The target is a bacterial protein containing an alkylhydroperoxidase AhpD family core domain.

Target sequence: MVGVRHFQYSRLKELSNHHEGAFHAFVDFDQKSMKDGAISAKDKELIAVASAHTTGCPYCIDVHTKGAKQQGATKEEVAEAIFVATALKAGSAIAHSVNALNAYDE

The starting binder is a nanobody of 126 residues: EVQLVESGGGLVQAGDSLRLSCTASGRSLSSYTPAWFRQAPGKEREFVSVIWWVDGDTDYADSVRGRFSISADSAKNTVYLQMNSLKPEDTAVYYCAVTRYYSLLGYGKEKYYDHWGQGTQVTVSS

Predicted starting complex, target first:
């Protein structure tokens, strides 16, 4: 995974200066999405870790793993979230086999 | 629930140093992201500094970068703001604030923080 550098996050602060309205709307949406609700903030961070592995975003993996740790998630819980994402990605490949088998039989 | 008490404010001369403390009770600060804000008379409250306790990273407002330093002491459940080379423009009530959440976006905004101290006055005379 490519390392995340502090300089890259200060460029995100610069981005906000060029369209404050859109940036603040996104930050507000993100904060509301990640706070405690029906699903705890801890579990939301673990869901985010799994989601980030599916989308392949190294910055998101870094941020949400640290967020999970701050919410009290253990390394074991983070690993389980990663394996859920792994199972789903692998499961997608198997699920698509129907398309291959149908094509073969056509 | 967490309670925050700031201390260390006072009247100083331009060029002096001062160290502010923010001591938490009720909860360990290591489960939070602590920050300092300040409010000068007649102005909006503004971001000063943040420390992400989970990884030790920090950030500062441009107006204080290189002069102020944020640090944390888990044994004392305390966050510090070391203020060097103080200027009259640094005169303000300084607030400690914390959030349970981790983000590298929006940490410079008041609404991001859930718990606030009562503030400590810093006055820098010329």
């Amino acid at each position: 995974m490519v390392g995340v550098r502090h300089f890259q996050y200060s460029r995100l602060k610069e981005l906000s200066n060029h369209h404050e309205g859109a940036f603040h709307a996104f930050v507000d949406f993100d904060q509301k999405s990640m706070k405690d609700g029906a699903i705890s903030a801890k579990d939301k961070e673990l869901i985010a870790v799994a989601s980030a592995h599916t989308t392949g975003c190294p910055y998101c993996i870094d941020v949400h793993t640290k967020g999970a740790k701050q919410q009290g998630a253990t390394k074991e819980e983070v690993a389980e979230a990663i394996f859920v994402a792994t199972a789903l990605k692998a499961g997608s490949a198997i699920a698509h086999s129907v398309n291959a088998l149908n094509a073969y039989d056509e | 629930e967490v309670q925050l008490v700031e201390s260390g404010g006072g009247l100083v001369q331009a060029g002096d140093s001062l160290r502010l403390s923010c001591t938490a009770s009720g909860r360990s600060l290591s489960s939070y992201t602590p920050a300092w804000f300040r409010q000068a008379p007649g102005k909006e409250r503004e971001f000063v500094s943040v420390i992400w306790w989970v990884d030790g990273d920090t950030d500062y407002a441009d107006s204080v970068r290189g002069r102020f330093s944020i640090s944390a002491d888990s044994a004392k459940n305390t966050v510090y703001l070391q203020m060097n080379s103080l200027k009259p423009e640094d005169t303000a009530v300084y607030y400690c604030a914390v959030t349970r959440y981790y983000s590298l976006l929006g940490y410079g905004k008041e609404k991001y923080y859930d718990h606030w101290g009562q503030g400590t006055q810093v006055t820098v005379s010329s």

Residues are numbered sequentially along each chain, not by an antibody scheme. The site is mostly helical, with a hydrophobic patch (L12, F23, F26, V27), acids (D28, D30, E45 and the loop residue D36), and a stretch running from V63 through K66 to Q71. The nanobody meets it mainly through CDR3, with help from CDR1 and CDR2.

Every structure and every change in binding described here comes from prediction, and none from measurement. Each variant adds mutations to the incumbent, the best nanobody so far, and is compared with it.

## Variant 1: Y102R

In CDR3, Y102 lies against the target's V63, K66, G67 and Q70. Replacing it with arginine is predicted to be severely damaging. No reliable bound structure emerges, but losing a broad ring and placing a positive charge beside the target's K66 could both contribute.

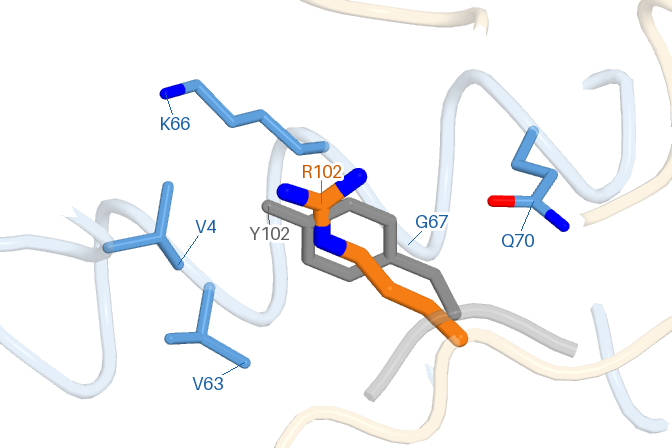
Y102R, with the old side chain in gray, the new one in orange, and the target's V4, V63, K66, G67 and Q70 in blue. Dashes in these pictures mark polar contacts in a single prediction; the description keeps to bonds found in a majority of the models.

## Variant 2: Y32I and Y101R

Y32 in CDR1 only grazes the target's Q70. Y101 in CDR3 rests on the target's K35 and A41 and hydrogen-bonds to Q70 through its backbone. The pair is predicted to be damaging. Neither new side chain can be placed with confidence, so the cause stays open.

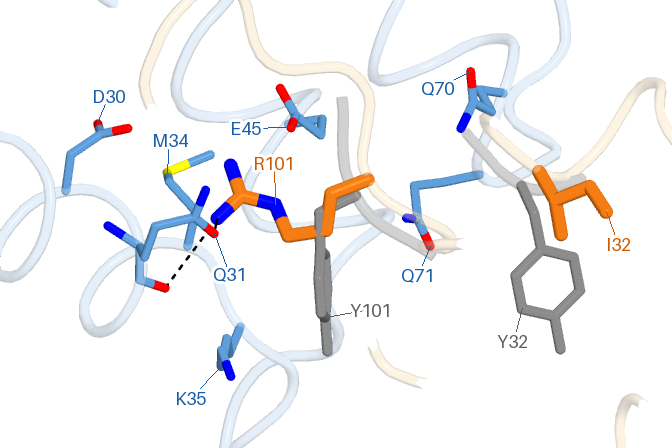
Y101R and Y32I, with target residues including D30, M34, K35, E45 and Q70.

## Variant 3: W52R and Y101R

The same replacement of Y101, beside the target's K35 and A41, now comes with a mutation of W52, a CDR2 residue with no consistent target contact. The prediction is again damaging, and the structure uncertain. Although both variants share R101, each also removes another aromatic residue that may support the binder's loops.

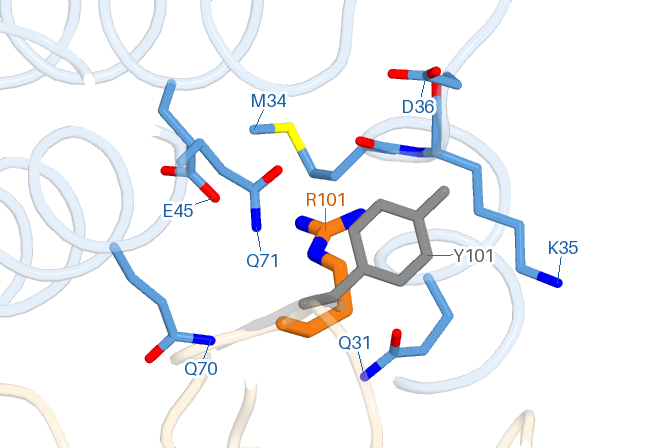
Y101R, with target residues including M34, K35, D36, E45 and Q70.

## Variant 4: D55E and Y112F

D55 in CDR2 forms a salt bridge with the target's K66, and Y112 in CDR3 leans on the target's Q31. These mutations are predicted to be tolerated, and the incumbent stays. E55 still touches K66 but loses the bridge, while F112 makes a backbone hydrogen bond to Q31. The binder's Y101 trades its earlier partners for the target's D30, so gains and losses may roughly cancel.

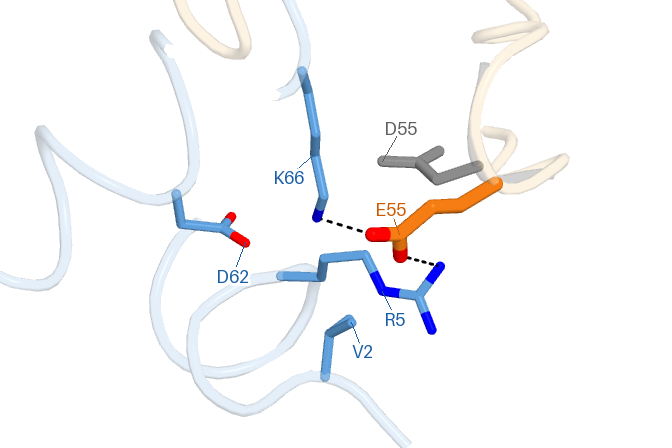
D55E, with the target's V2, R5, D62 and K66.

## Variant 5: V54D and Y112S

V54 in CDR2 contacts the target's K69, and Y112 contacts its Q31. Together, the mutations are predicted to be damaging. D54 gains salt bridges to the target's R5 and K66, and S112 hydrogen-bonds to Q31, but the binder's L104 leaves the target's Y9 and Y101 loses its bond to Q70. Exposed polar contacts may be poor compensation for lost packing.

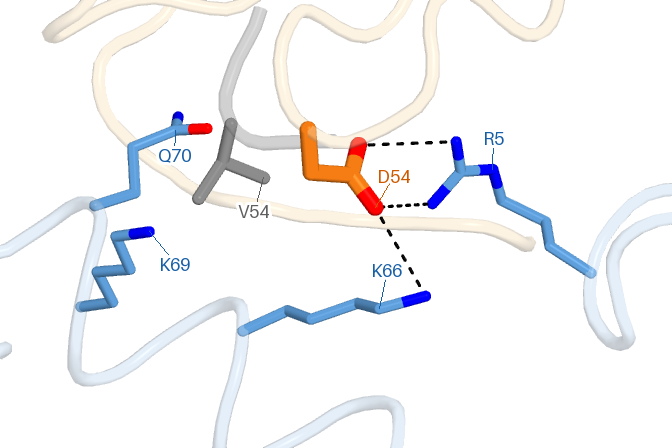
V54D, with the target's R5, K66, K69 and Q70.

## Variant 6: Y101V and L105I

Y101 sits on the target's K35 and A41, while L105, also in CDR3, fills the patch formed by L12, F23, F26 and V27. The predicted effect is damaging, with no dependable structure to inspect. Both replacements branch close to the backbone, which might alter the loop's shape or its fit to the patch.

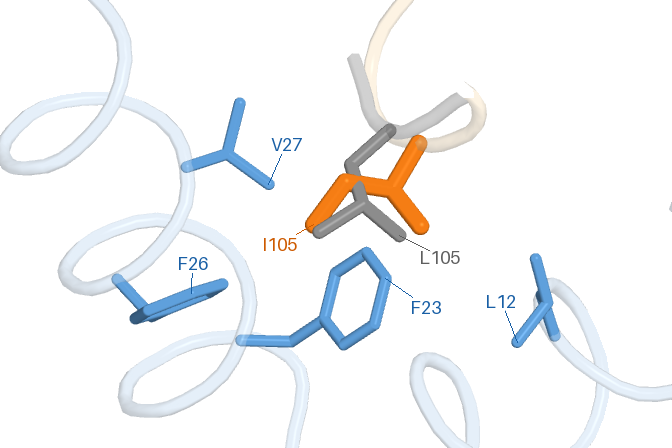
L105I, with the target's L12, F23, F26 and V27.

## Variant 7: T99Q and G108W

Both positions are in CDR3, where T99 brushes the target's Q70 and G108 has no lasting contact. The combination is predicted to be advantageous and becomes the incumbent.

W108 lies against the target's K13 and F23, whereas Q99 only skims Q31 and Q70. Elsewhere, the binder's D57 and Y112 gain hydrogen bonds to the target's H6 and D28, respectively, and Y101 loses its bond to Q70. A large ring extending coverage of the hydrophobic patch is a plausible explanation, though neither mutation is tested alone.

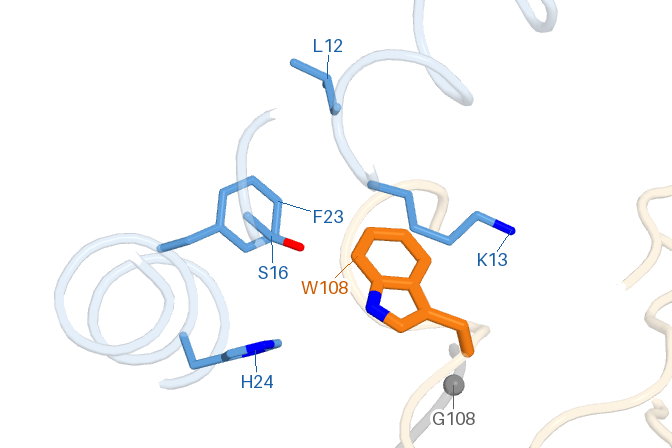
G108W, with the target's L12, K13, S16, F23 and H24.

## Variant 8: R100K

R100 in CDR3 forms a salt bridge with the target's D36 and hydrogen-bonds to Q70 and Q71. Lysine is predicted to be tolerated, without displacing the incumbent. It keeps the bridge and the backbone bond to Q71 but gives up the rest of that hydrogen bonding, suggesting that the charge matters more than arginine's particular shape.

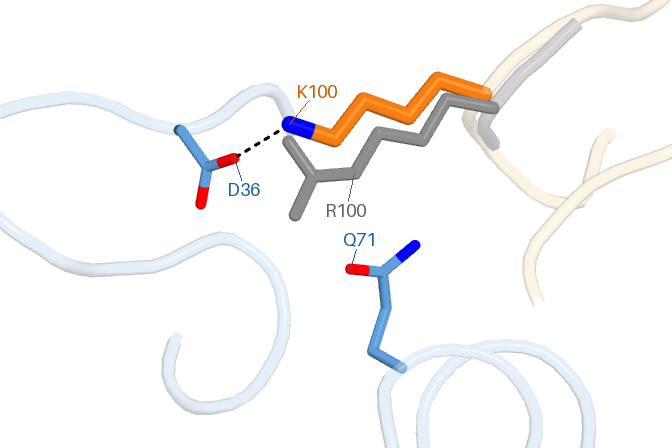
R100K, with the target's D36 and Q71.

## Variant 9: Y102L

In the incumbent, Y102 covers the target's V63, K66, G67 and Q70 and also hydrogen-bonds to H6. Leucine here is predicted to be damaging. It retains V63, K66 and G67 but misses Q70 and H6, and the binder's D57 loses H6 too. With arginine also unfavorable, the position seems to need tyrosine's broad ring and perhaps its hydroxyl.

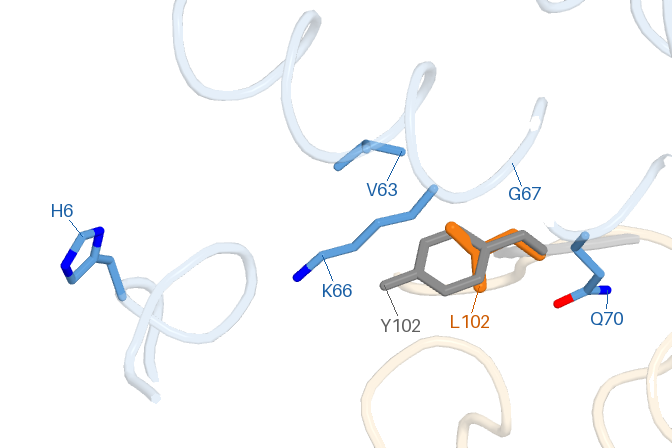
Y102L, with the target's H6, V63, K66, G67 and Q70.

## Variant 10: D57N and L104T

D57 in CDR2 hydrogen-bonds to the target's H6, and L104 in CDR3 touches its H6, Y9 and V63. The predictions treat this pair as tolerated, leaving the incumbent in place. N57 stays against H6 without the bond, and T104 keeps only Y9. Neither that bond nor leucine's wider packing appears essential.

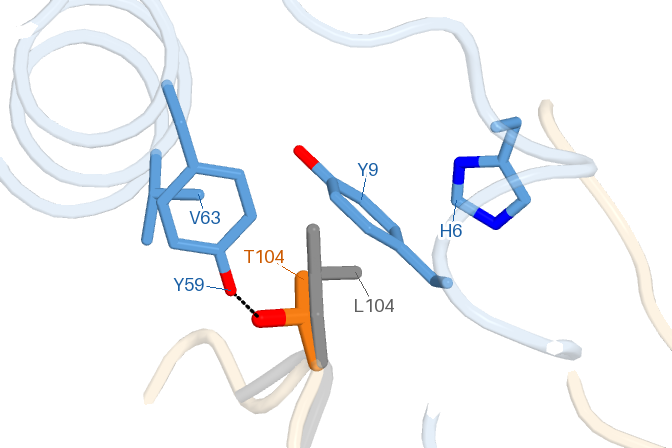
L104T, with the target's H6, Y9, Y59 and V63.

## Variant 11: Y101I and Y112N

Y101 meets the target's K35 and A41. Y112 now spans its V27, D28 and Q31, with a hydrogen bond to D28. Replacing both is predicted to be damaging. I101 touches M34 and K35, N112 keeps only Q31, and the binder's K111 loses its salt bridge to D28. The weaker hold around D28 is a likely contributor.

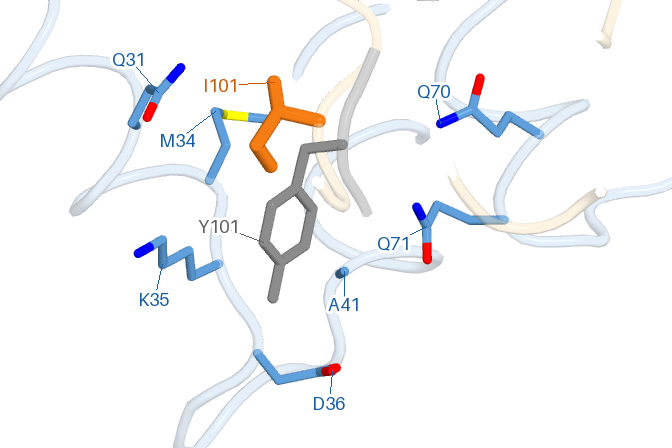
Y101I, with target residues including M34, K35, D36 and A41.

## Variant 12: Y101E and Y112F

The same tyrosines change, Y101 beside the target's K35 and A41, and Y112 bonded to its D28. This pair also comes out as damaging in the prediction. F112 keeps the packing and adds the target's H24, but has no hydroxyl for D28, and the bridge from the binder's K111 disappears again. E101 moves to the target's Q31, bringing a negative charge that may suit nearby D30 and E45 poorly.

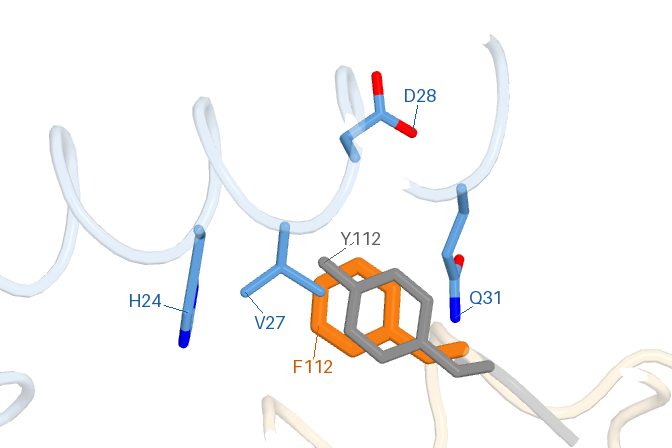
Y112F, with the target's H24, V27, D28 and Q31.

## Variant 13: Y32Q and Y101D

Y32 lightly touches the target's Q70, and Y101 rests on its K35 and A41. The two mutations are predicted to be damaging. Both new residues merely graze Q70, so the packing at binder position 101 is lost with nothing in return. An acid may again be a poor match there, although the loss of Y32 could also matter.

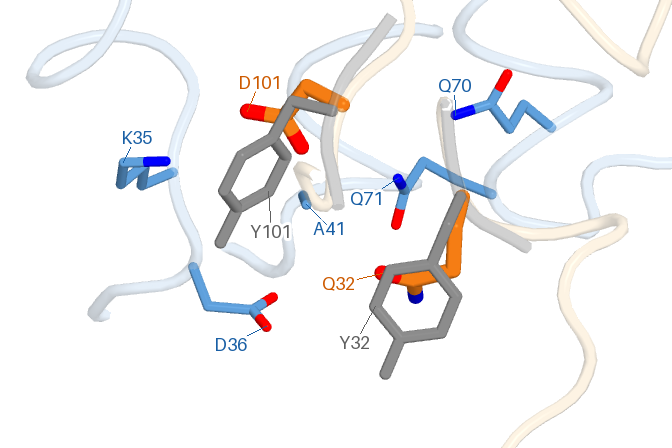
Y101D and Y32Q, with the target's K35, D36, A41, Q70 and Q71.

## Variant 14: L104R

L104 lies against the target's H6, Y9 and V63. Arginine is predicted to be advantageous, and this variant takes over as the incumbent. R104 keeps only Y9 and comes close to the like charge of the target's K66. Arginine can interact favorably with aromatic rings such as that of Y9, but the contacts do not clearly explain the gain.

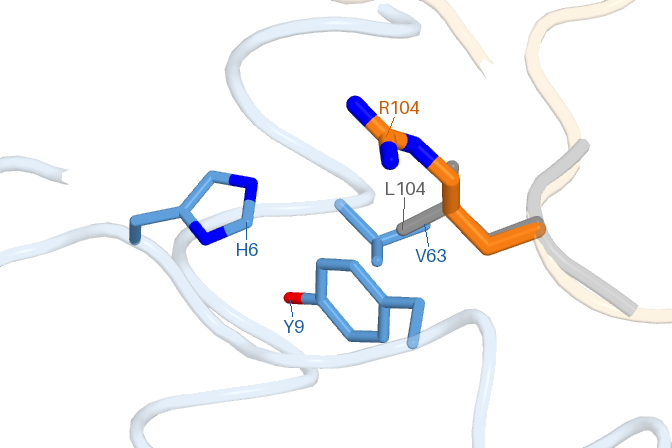
L104R, with the target's H6, Y9 and V63.

## Variant 15: W53I and Y101R

W53 in CDR2 makes no persistent target contact, and Y101 currently touches the target's K35, A41 and Q71. The prediction for this pair is advantageous, making it the new incumbent.

I53 also stays clear of the target, while R101 forms salt bridges with D30 and E45 and lies along M34. Its long, positive side chain seems well matched to these acids. Yet R101 also appears in the damaging variants 2 and 3, so the difference may lie in its partner mutations or in the changes carried forward since then.

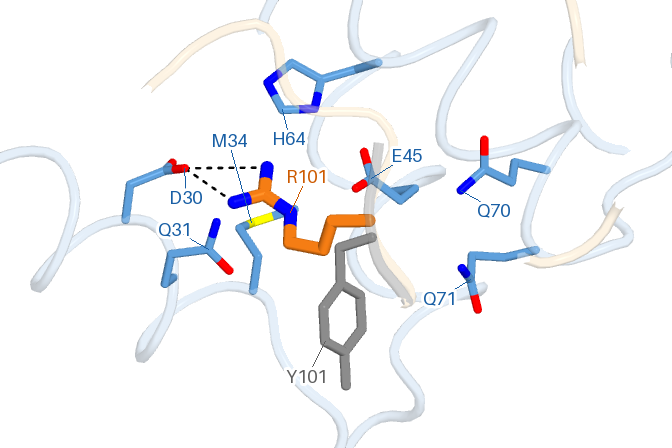
Y101R, with target residues including D30, M34, E45 and H64.

## Variant 16: E110D

E110 in CDR3 has no regular contact with the target. Shortening it to aspartate is predicted to be tolerated, and the incumbent is unchanged. D110 likewise finds no partner, as might be expected of a conservative change outside the contact surface.

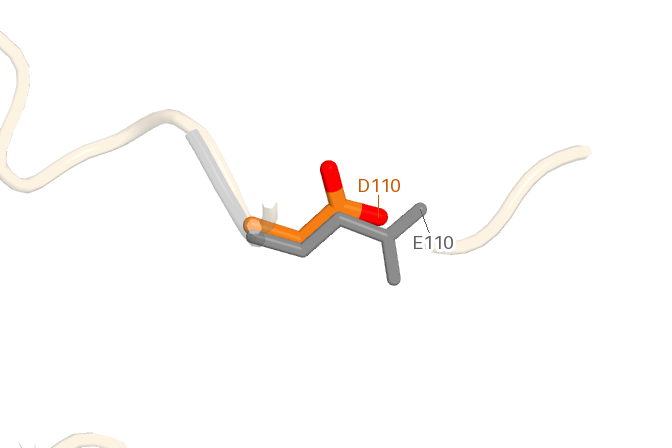
E110D, with no target residue near enough to be drawn.

## Variant 17: R104K and Y112F

R104 rests on the target's Y9, and Y112 covers its V27, D28 and Q31 while hydrogen-bonding to D28. These conservative mutations are predicted to be damaging. K104 keeps Y9 and adds a hydrogen bond to it, while F112 keeps its packing but loses the bond to D28. That loss could explain why Y112F is tolerated in variant 4, before the bond exists, although lysine may also be an imperfect substitute for arginine.

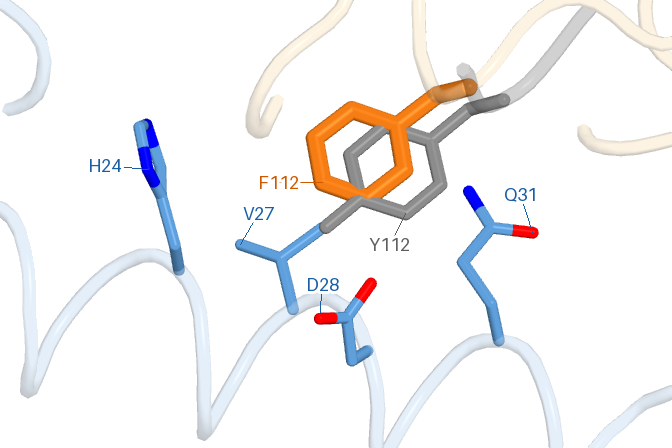
Y112F, with the target's H24, V27, D28 and Q31.

## Variant 18: R104F and K111N

R104 contacts the target's Y9, and K111 in CDR3 forms the salt bridge with its D28. Changing both is predicted to be damaging. F104 spreads over the target's Y9, L12 and V63, but the binder's L105 loses L12, and N111 only brushes the target's H24. The added packing apparently fails to offset what is lost, including the bridge to D28.

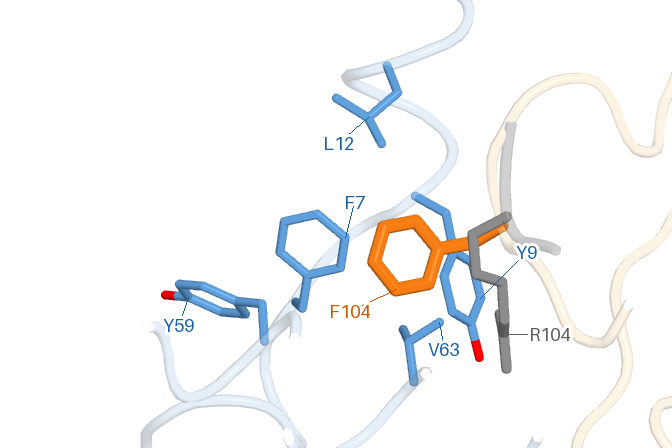
R104F, with the target's F7, Y9, L12, Y59 and V63.

## The final design and what the target favors

The best design overall is variant 15, carrying W53I, T99Q, Y101R, L104R and G108W. Its predicted improvement over the starting nanobody is large, and confidence in its modelled interface is moderate.

Final sequence: EVQLVESGGGLVQAGDSLRLSCTASGRSLSSYTPAWFRQAPGKEREFVSVIWIVDGDTDYADSVRGRFSISADSAKNTVYLQMNSLKPEDTAVYYCAVQRRYSRLGYWKEKYYDHWGQGTQVTVSS

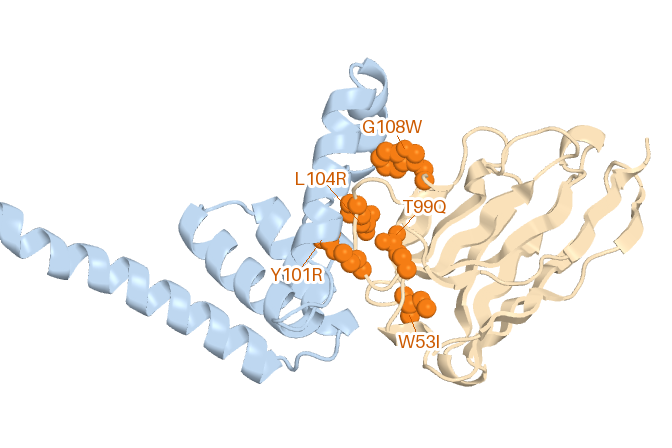
The final complex, with the target in pale blue, the binder in pale orange, and the side chains that differ from the start as orange spheres.

The predictions favor a CDR3 that combines hydrophobic coverage with positive charges facing the target's acids. The binder's L105 and W108 cover the patch around the target's F23, and Y102 lies across V63, K66 and G67, with tyrosine preferred to both leucine and arginine. At binder position 104, arginine is preferred to leucine against the target's Y9, for reasons that remain unclear.

Among the charged contacts, binder position 100 accepts arginine or lysine opposite the target's D36, and R101 reaches D30 and E45, though its benefit is seen only alongside W53I. The binder's K111 and Y112 share the target's D28. At the periphery, the binder's T33 bonds to the target's Q70, and D55 and D59 pair with K66 and K13.

The predictions argue against replacing the binder's Y102, placing an acid at 101, or giving up the salt bridge and hydrogen bond to the target's D28. The last two cautions rest on paired mutations and are less certain.